The target is a phage protein, possibly a single domain of it.

Target sequence: MGVLFKKDTITIYNKYYSTKDDIDKYQRTVIKGVNWQGKKHATVSDKGLLLADSTLIFIDKLDNYISPKKFAKLSDPERPNYFTFTQGDKIVKGEVYFEITGVKPYRVADLEQNFDDVIDVKSVSIMDTHMEVEGV

Starting minibinder sequence: GAEEVRRVFAPLIEAYRSQLGRLADLRRRAAGHPELAEMIDELTEKTELALMEIERGEAPLGDYELYESFVAFVRRRLDELERAIAAQ

Structure prediction before any mutation:
Amino acid sequence: MGVLFKKDTITIYNKYYSTKDDIDKYQRTVIKGVNWQGKKHATVSDKGLLLADSTLIFIDKLDNYISPKKFAKLSDPERPNYFTFTQGDKIVKGEVYFEITGVKPYRVADLEQNFDDVIDVKSVSIMDTHMEVEGV
Amino acid sequence: GAEEVRRVFAPLIEAYRSQLGRLADLRRRAAGHPELAEMIDELTEKTELALMEIERGEAPLGDYELYESFVAFVRRRLDELERAIAAQ
């Protein structure tokens, strides 16, 4: 049993367009001190018990978080200082050193093949003191 | 100190204690349902940590909203688990 309520780590991959290289690229950020609740979500139907995946992540507001709109406007030298949560970004549970380069074996598909807990960001709720990220 | 944290977070302490009681009951009833049992165990771990950190005064005073949101999340999961167990 861990001793910390916020004991989990995630790795977020923010997609951006590189005008220099005329391709989509990804920026990887490791975020420590989160609460990952990536459990199957049980419902009852006329066919019995159903289990569906639904991940919710509780994250402190961090100085290096900015909105998706502001992130998209960052210059190349500014971008490494920040991260965001945009629908379709990838999150992996844990501190992951995998860089997405777009060339096999470092494509998004390779990330999904090599790690079990990869989710797509679906939404983010910004509260007064924390954020809640939902993904599947 | 710890006394101030416990005083400020007092409504959440009561909620977390009640939720842990519900989780323990559901855990006993989830015998023979390994996927439900795993869901209960993982939720219990985080709920125990939240309560322990509040009681020890380790929870930051600025995090009240976070611990409150987690109370609400745990309540929703308990309601779902209760229905799932009752349908067995």

All structures and binding effects described here came from computation rather than measurement.

Round 1 tried Arg77Lys/Glu80Tyr/Gln88Ile, and predicted binding was much weaker. In the starting design, Arg77 and Glu80 on the binder's third helix both hydrogen-bonded to target His41, while the terminal Gln88 only grazed target Leu49. The variant could not be placed reliably on the target. Disturbing the polar pair at His41 may have mattered, but the edits could not be judged separately. The starting design remained the parent, the best design so far and the basis for further edits.

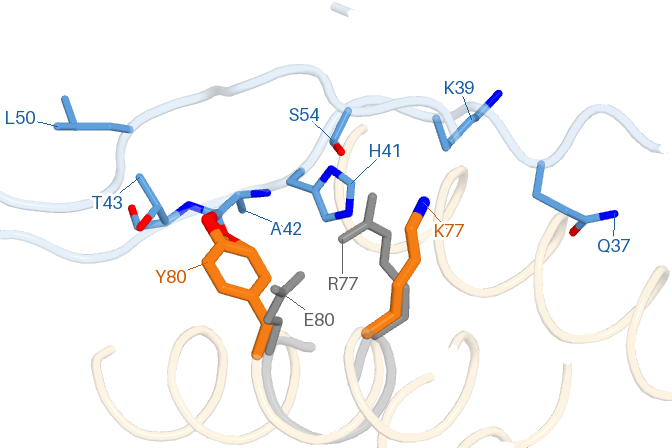
Glu80Tyr and Arg77Lys near target Lys39, His41 and Ser54, with old side chains in gray, new ones in orange and target residues in blue. These views use one predicted model apiece and draw its polar contacts as dashes; some don't hold up in repeat predictions, and the text doesn't count them.

In round 2, Leu43Phe/Arg77Leu/Glu80Ala gave a far poorer predicted binder and was dropped. Phe43 on the second helix only brushed target Gln37 and Gly38. Leu77 and Ala80, whose side chains cannot form hydrogen bonds, made no lasting contact with the target. The binder also shifted, and its Lys46 exchanged links to target Asp8, Asn35 and Trp36 for contacts with Leu4 and Gln37. The His41 bonds may have helped hold it in register.

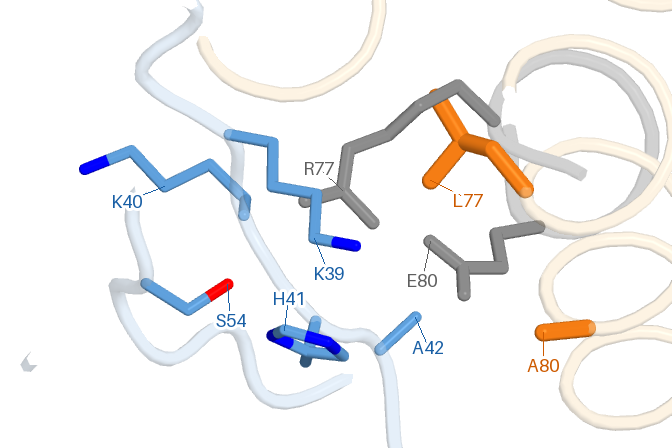
Arg77Leu and Glu80Ala beside target Lys40, His41 and Ser54.

Round 3 introduced Tyr16Arg/Met52Gly/Ser69His, which greatly weakened predicted binding. Of the original residues, only Ser69 had engaged the target consistently, through a hydrogen bond to Glu132. No dependable model of the new complex emerged. Glycine tends to destabilize helices, so damage to the binder's own fold was one possible cause. The parent was kept.

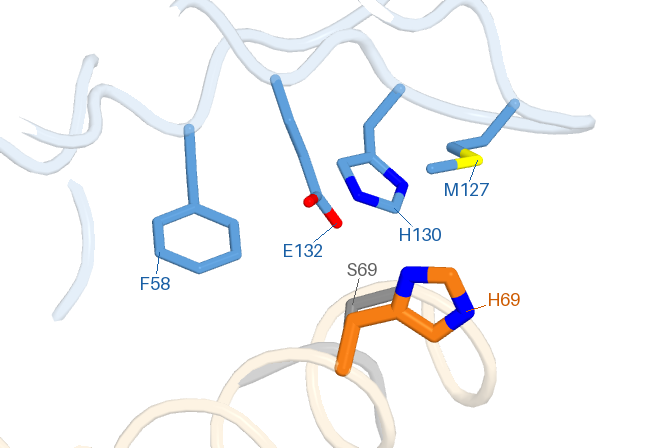
Ser69His with target Phe58, Met127, His130 and Glu132.

Glu65Arg, in round 4, was expected to be a weaker binder and was not kept. Glu65, near the start of the third helix, lay against target Met127, Asp128 and His130. It hydrogen-bonded to the backbone of Asp128 and Thr129 and to the side chains of Thr129 and His130. Arginine turned the like-charge pairing with Asp128 into a salt bridge but lost everything else. A carboxylate can accept hydrogen bonds from a loop and arginine's guanidinium cannot, which probably outweighed the better charge match.

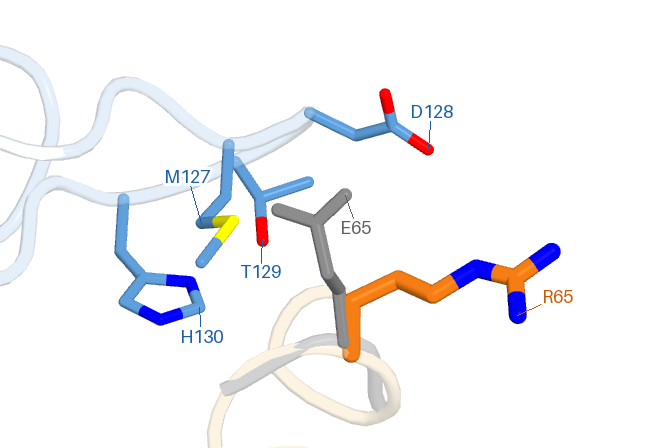
Glu65Arg at target Met127, Asp128, Thr129 and His130.

Predicted binding was far weaker with Glu65Leu/Arg83Ile/Ala87Val in round 5, so the parent stood. Binder Arg83 had only skimmed target Val44, and Ala87 had rested on it. The variant had no trustworthy bound position. Leucine could not supply the hydrogen bonds of Glu65, which fitted the previous round, although the other edits may have contributed.

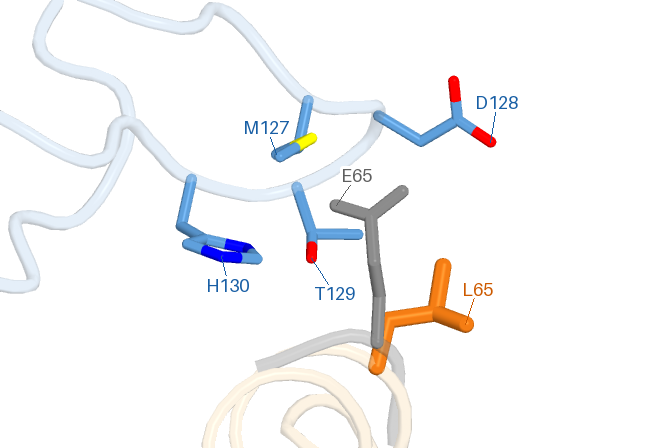
Glu65Leu beside the target stretch from Met127 to His130.

Round 6 tested Gln88Ile alone, and predicted binding was essentially unchanged. Isoleucine settled against target Leu49, which glutamine had hardly reached. A hydrophobic contact at a presumably mobile chain end seemed to be worth little, and the edit was not carried forward. This pointed to positions 77 and 80 as the likelier source of the loss in round 1.

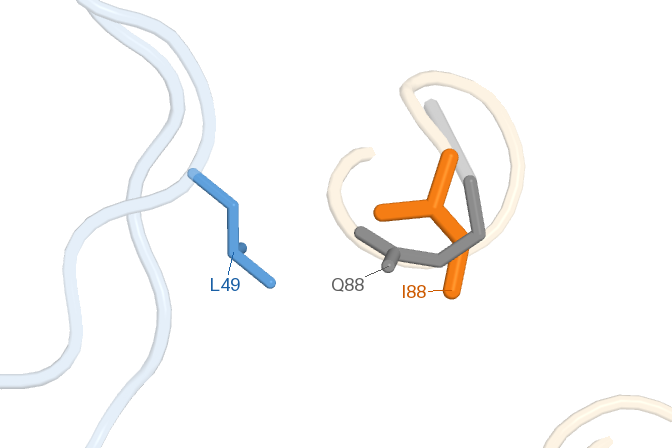
Gln88Ile next to target Leu49.

Glu53Tyr made a much poorer predicted binder in round 7 and was discarded. Glu53, on the second helix, had lain along target Leu4 and Phe5 and hydrogen-bonded to the Phe5 backbone. With tyrosine, the binder found no convincing placement. A compact acceptor for backbone amides appeared to suit this spot better than a bulky ring.

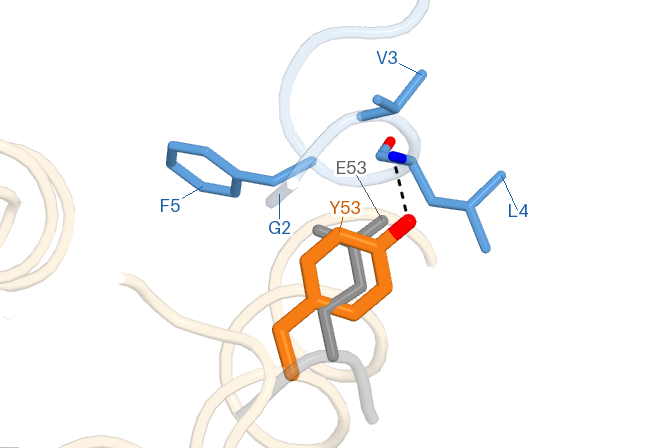
Glu53Tyr by target Gly2, Val3, Leu4 and Phe5.

With Phe70Ile in round 8, predicted binding became stronger, and the variant became the parent. Phe70, on the third helix, had contacted target Phe5, Gln37 and Phe58. Isoleucine kept the aromatic partners and let go of the polar Gln37. Elsewhere, binder Arg77 gained a hydrogen bond to target Ser54, while binder Lys46 lost its bond to target Asn35 and binder Leu66 left target Lys6. The smaller side chain may have seated the helix more comfortably on this hydrophobic patch.

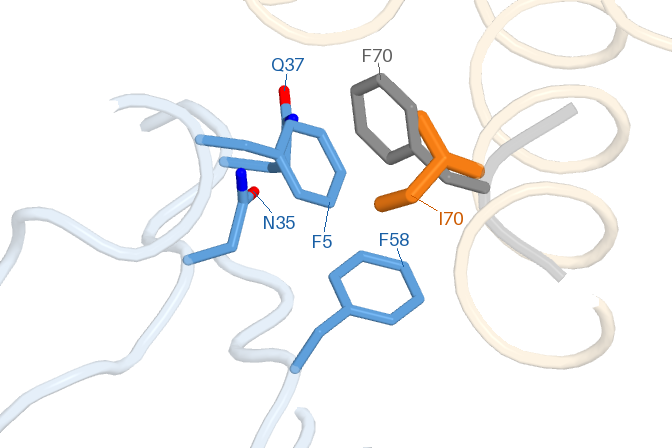
Phe70Ile among target Phe5, Asn35, Gln37 and Phe58.

Round 9 made Ile70Tyr, and the result was expected to be a much weaker binder. Tyrosine retained target Phe5 and Phe58, reached Leu4 and hydrogen-bonded to Gln37, but binder Lys46 lost its salt bridge to target Asp8. The extra contacts did not help, perhaps because the ring crowded the site and brought a hydroxyl into largely nonpolar surroundings. Ile70 stayed.

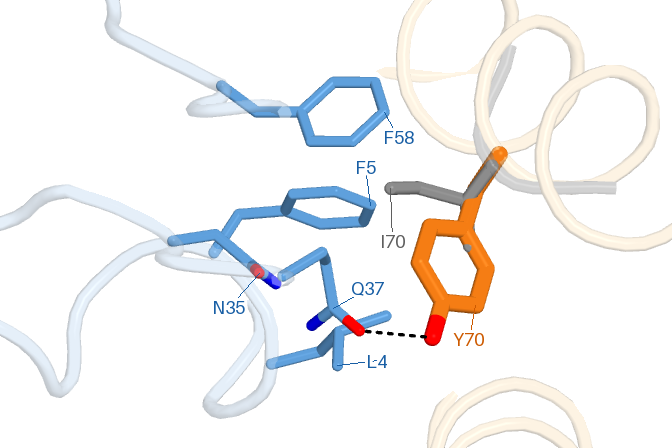
Ile70Tyr with target Leu4, Phe5, Gln37 and Phe58.

Met39Ile/Lys46Asn/Arg76Leu gave a better predicted binder in round 10 and was carried forward. On the second helix, Ile39 kept methionine's contacts with target Lys40 and His41 but not Ala42. Asn46 stayed against target Gln37, trading lysine's links to Asp8 and the Trp36 backbone for hydrogen bonds to Lys7 and Asn35. Leu76 lost arginine's faint contact with target Leu56.

Nearby, binder Glu42 gained a bond to the target Gly38 backbone, and binder Leu49 met target Phe5 and Lys7, though binder Leu66 left Phe5. A short, neutral amide plausibly suited the neighborhood of target Lys7 better than another lysine, but no edit was tested alone.

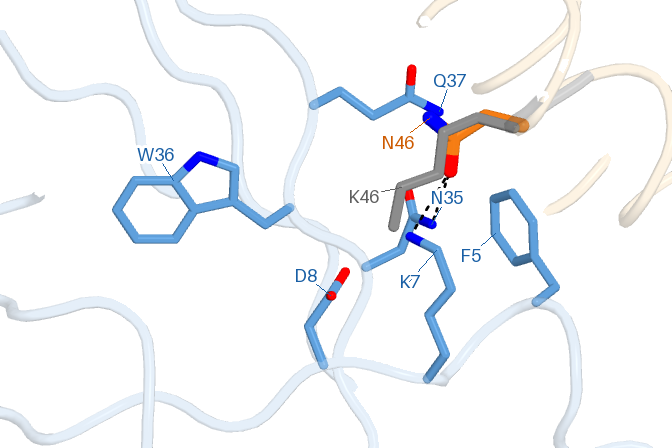
Lys46Asn near target Lys7, Asp8, Asn35, Trp36 and Gln37.

In round 11, Glu53Phe weakened predicted binding and was set aside. Phenylalanine lay against target Val3, Leu4 and Phe5 but could not reproduce glutamate's bonds to the Leu4 and Phe5 backbone. Binder Glu42 and Asn46 also lost their hydrogen bonds to target Gly38, Lys7 and Asn35. Despite its hydrophobic side chains, this target segment seemed to need a polar partner for its backbone.

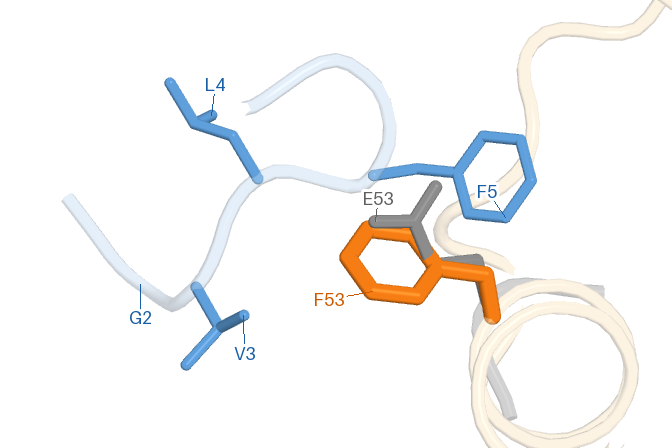
Glu53Phe alongside target Val3, Leu4 and Phe5.

Round 12 combined Asn46Thr/Glu53Thr/Ala87Ile, a poorer predicted binder that left the parent in place. Thr46 hydrogen-bonded to target Gln37 instead of Lys7 and Asn35. Thr53, much shorter than glutamate, lost the backbone bonds and scarcely reached target Phe5. Binder Glu42 also let go of target Gly38. Ile87 extended alanine's contact with target Val44 to Gly48 and Leu49, apparently too little to offset the polar losses.

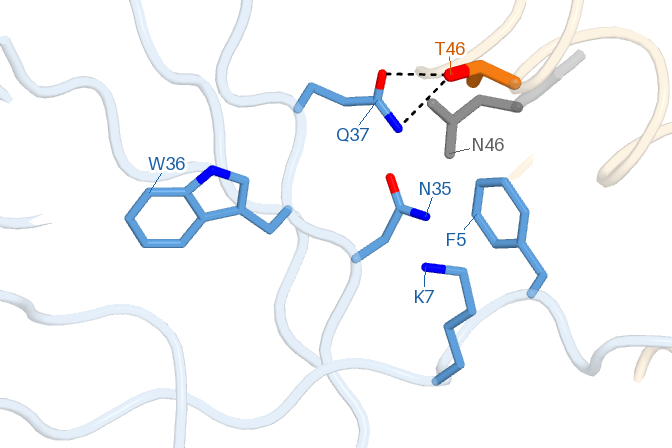
Asn46Thr with target Lys7, Asn35 and Gln37.

Predicted binding was weaker for Leu49Ile/Met52Ser/Ser69His in round 13, and these edits were dropped. Binder Ile49 kept target Phe5 and Lys7 but swapped Leu4 for Val3, and Ser52 lost methionine's light touch on Leu4. Binder Asn46 no longer bonded to target Lys7. His69 preserved the bond to target Glu132 and added contacts with Met127 and His130. A looser hold around Leu4 was a possible cause, though the edits were not separated.

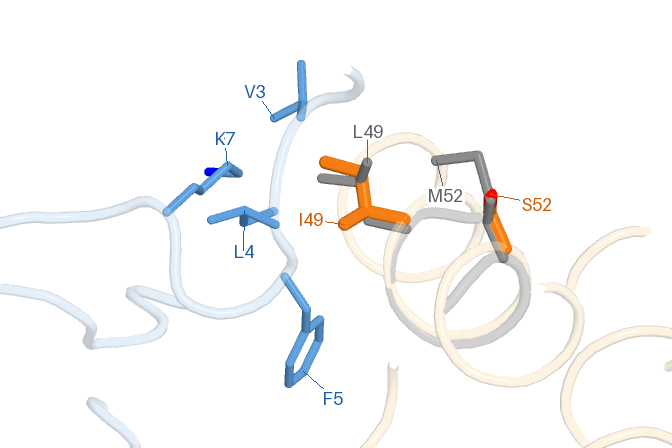
Leu49Ile and Met52Ser facing target Val3, Leu4, Phe5 and Lys7.

Round 14 applied Ile70Tyr to the newer parent, and predicted binding was again far weaker. Tyrosine made the same contacts as in round 9. Binder Asn46 met target Leu4, binder Leu66 regained target Phe5, and the backbones of binder Glu58 and target Gly2 bonded. However, binder Glu42 and Asn46 lost their bonds to target Gly38, Lys7 and Asn35. In both parents, the larger ring seemed to disturb the second helix's polar contacts. Isoleucine was retained.

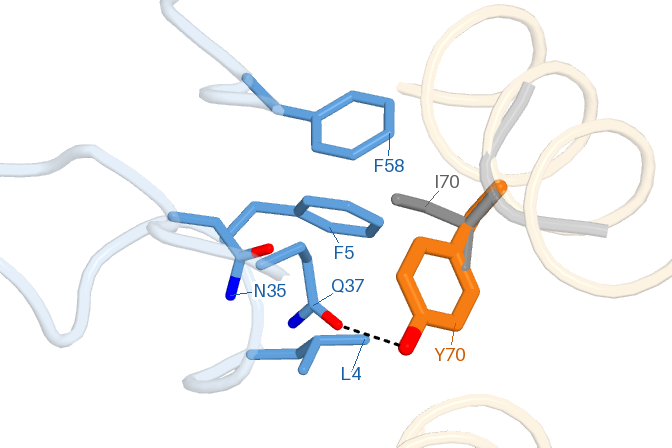
Ile70Tyr amid target Leu4, Phe5, Asn35, Gln37 and Phe58.

Arg77Tyr, in round 15, was expected to be a far weaker binder and was not adopted. Arginine had rested on target His41 and hydrogen-bonded to Ser54. Tyrosine instead leaned on target Lys39, as binder Phe73 now did, and bonded to the target Lys40 backbone. Binder Ile39 left target His41, and the bonds to target Gly38 and Lys7 disappeared. This isolated edit suggested that arginine's reach and flat, hydrogen-donating tip mattered, consistent with rounds 1 and 2.

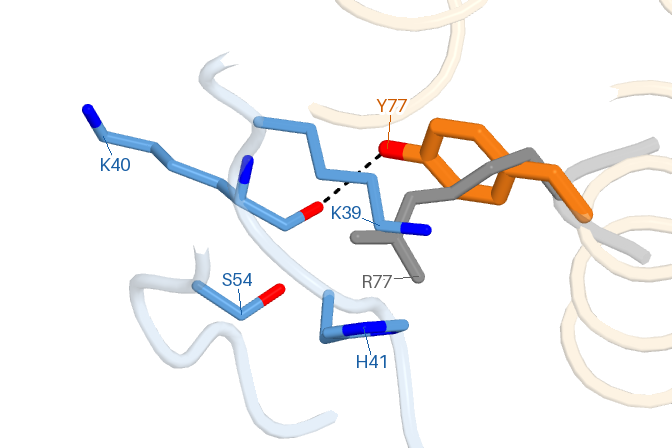
Arg77Tyr near target Lys39, Lys40, His41 and Ser54.

Round 16 brought Glu53Gln/Ser69Tyr/Glu80Ile and a much poorer predicted binder, so the parent stayed. The replaced residues had hydrogen-bonded to the target's Leu4–Phe5 backbone, Glu132 and His41, respectively. The variant's position on the target was too uncertain to interpret. Glutamine is a weaker acceptor than glutamate and tyrosine is far larger than serine, but the loss could not be assigned to any one edit.

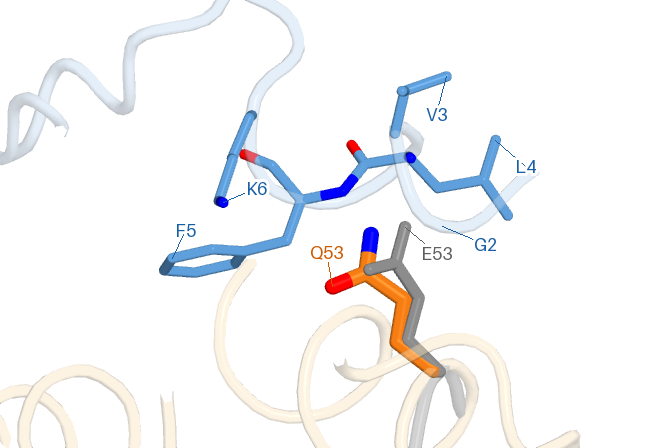
Glu53Gln near target Val3, Leu4 and Phe5, with the variant laid onto the parent's pose.

In round 17, Tyr16Phe/Arg56Ile/Glu80Leu strengthened predicted binding and was kept. Position 16, on the first helix, had no consistent target contact before or after, and Ile56 grazed target Leu4 much as arginine had. Leu80 gave up the hydrogen bond to target His41 and only brushed His41, Ala42 and Thr43, while binder Leu49 left target Phe5. The contacts did not explain the gain. They did suggest that the Glu80 bond was dispensable, at least in this combination.

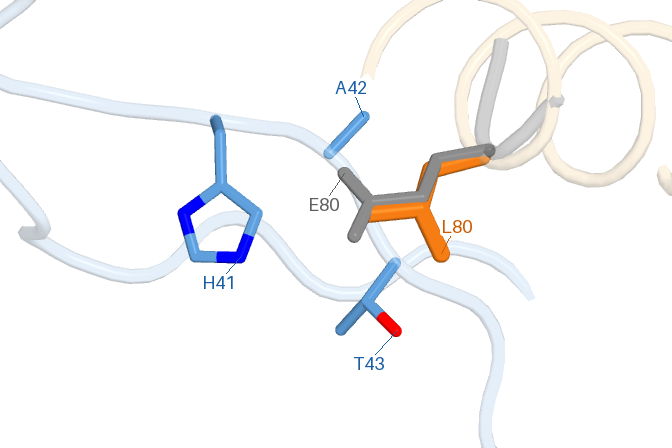
Glu80Leu beside target His41, Ala42 and Thr43.

That variant was the best overall, with a confidently modelled interface and much stronger predicted binding than the start. It carried Tyr16Phe/Met39Ile/Lys46Asn/Arg56Ile/Phe70Ile/Arg76Leu/Glu80Leu.

Final sequence: GAEEVRRVFAPLIEAFRSQLGRLADLRRRAAGHPELAEIIDELTENTELALMEIEIGEAPLGDYELYESIVAFVRLRLDLLERAIAAQ

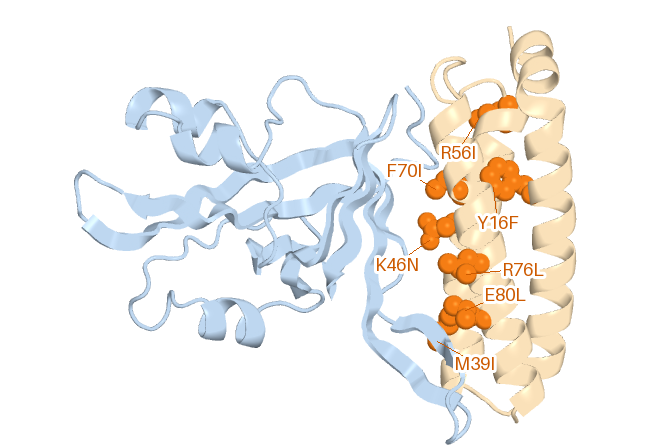
The whole final complex, with the target in pale blue, the binder in pale orange and side chains that differ from the start as orange spheres.

Against this target, the predictions favor a snug hydrophobic center surrounded by well-placed hydrogen bonds. Target Phe5 and Phe58 were covered by binder Ala50, Leu66, Tyr67, Ile70 and Phe73. Of these, only position 70 was varied, and there a compact aliphatic side chain did better than phenylalanine and much better than tyrosine.

Around that center, the predictions favor glutamate at binder position 53 for the backbone of target Val3 to Phe5, glutamate at 65 for the target's Asp128–His130 stretch, and arginine at 77 beside target His41. With less certainty, since they were changed only in combination, they favor asparagine at 46 for target Lys7 and Asn35, isoleucine at 39, leucine at 49 and a small serine at 69 for target Glu132.

They argue against aromatic rings at binder positions 53, 70 and 77, against giving up the hydrogen bonds at 65 to correct a charge mismatch, and against relying on extra hydrophobic contact at the binder's C-terminus. Added contacts repeatedly came with weaker predicted binding when the existing polar network was disturbed.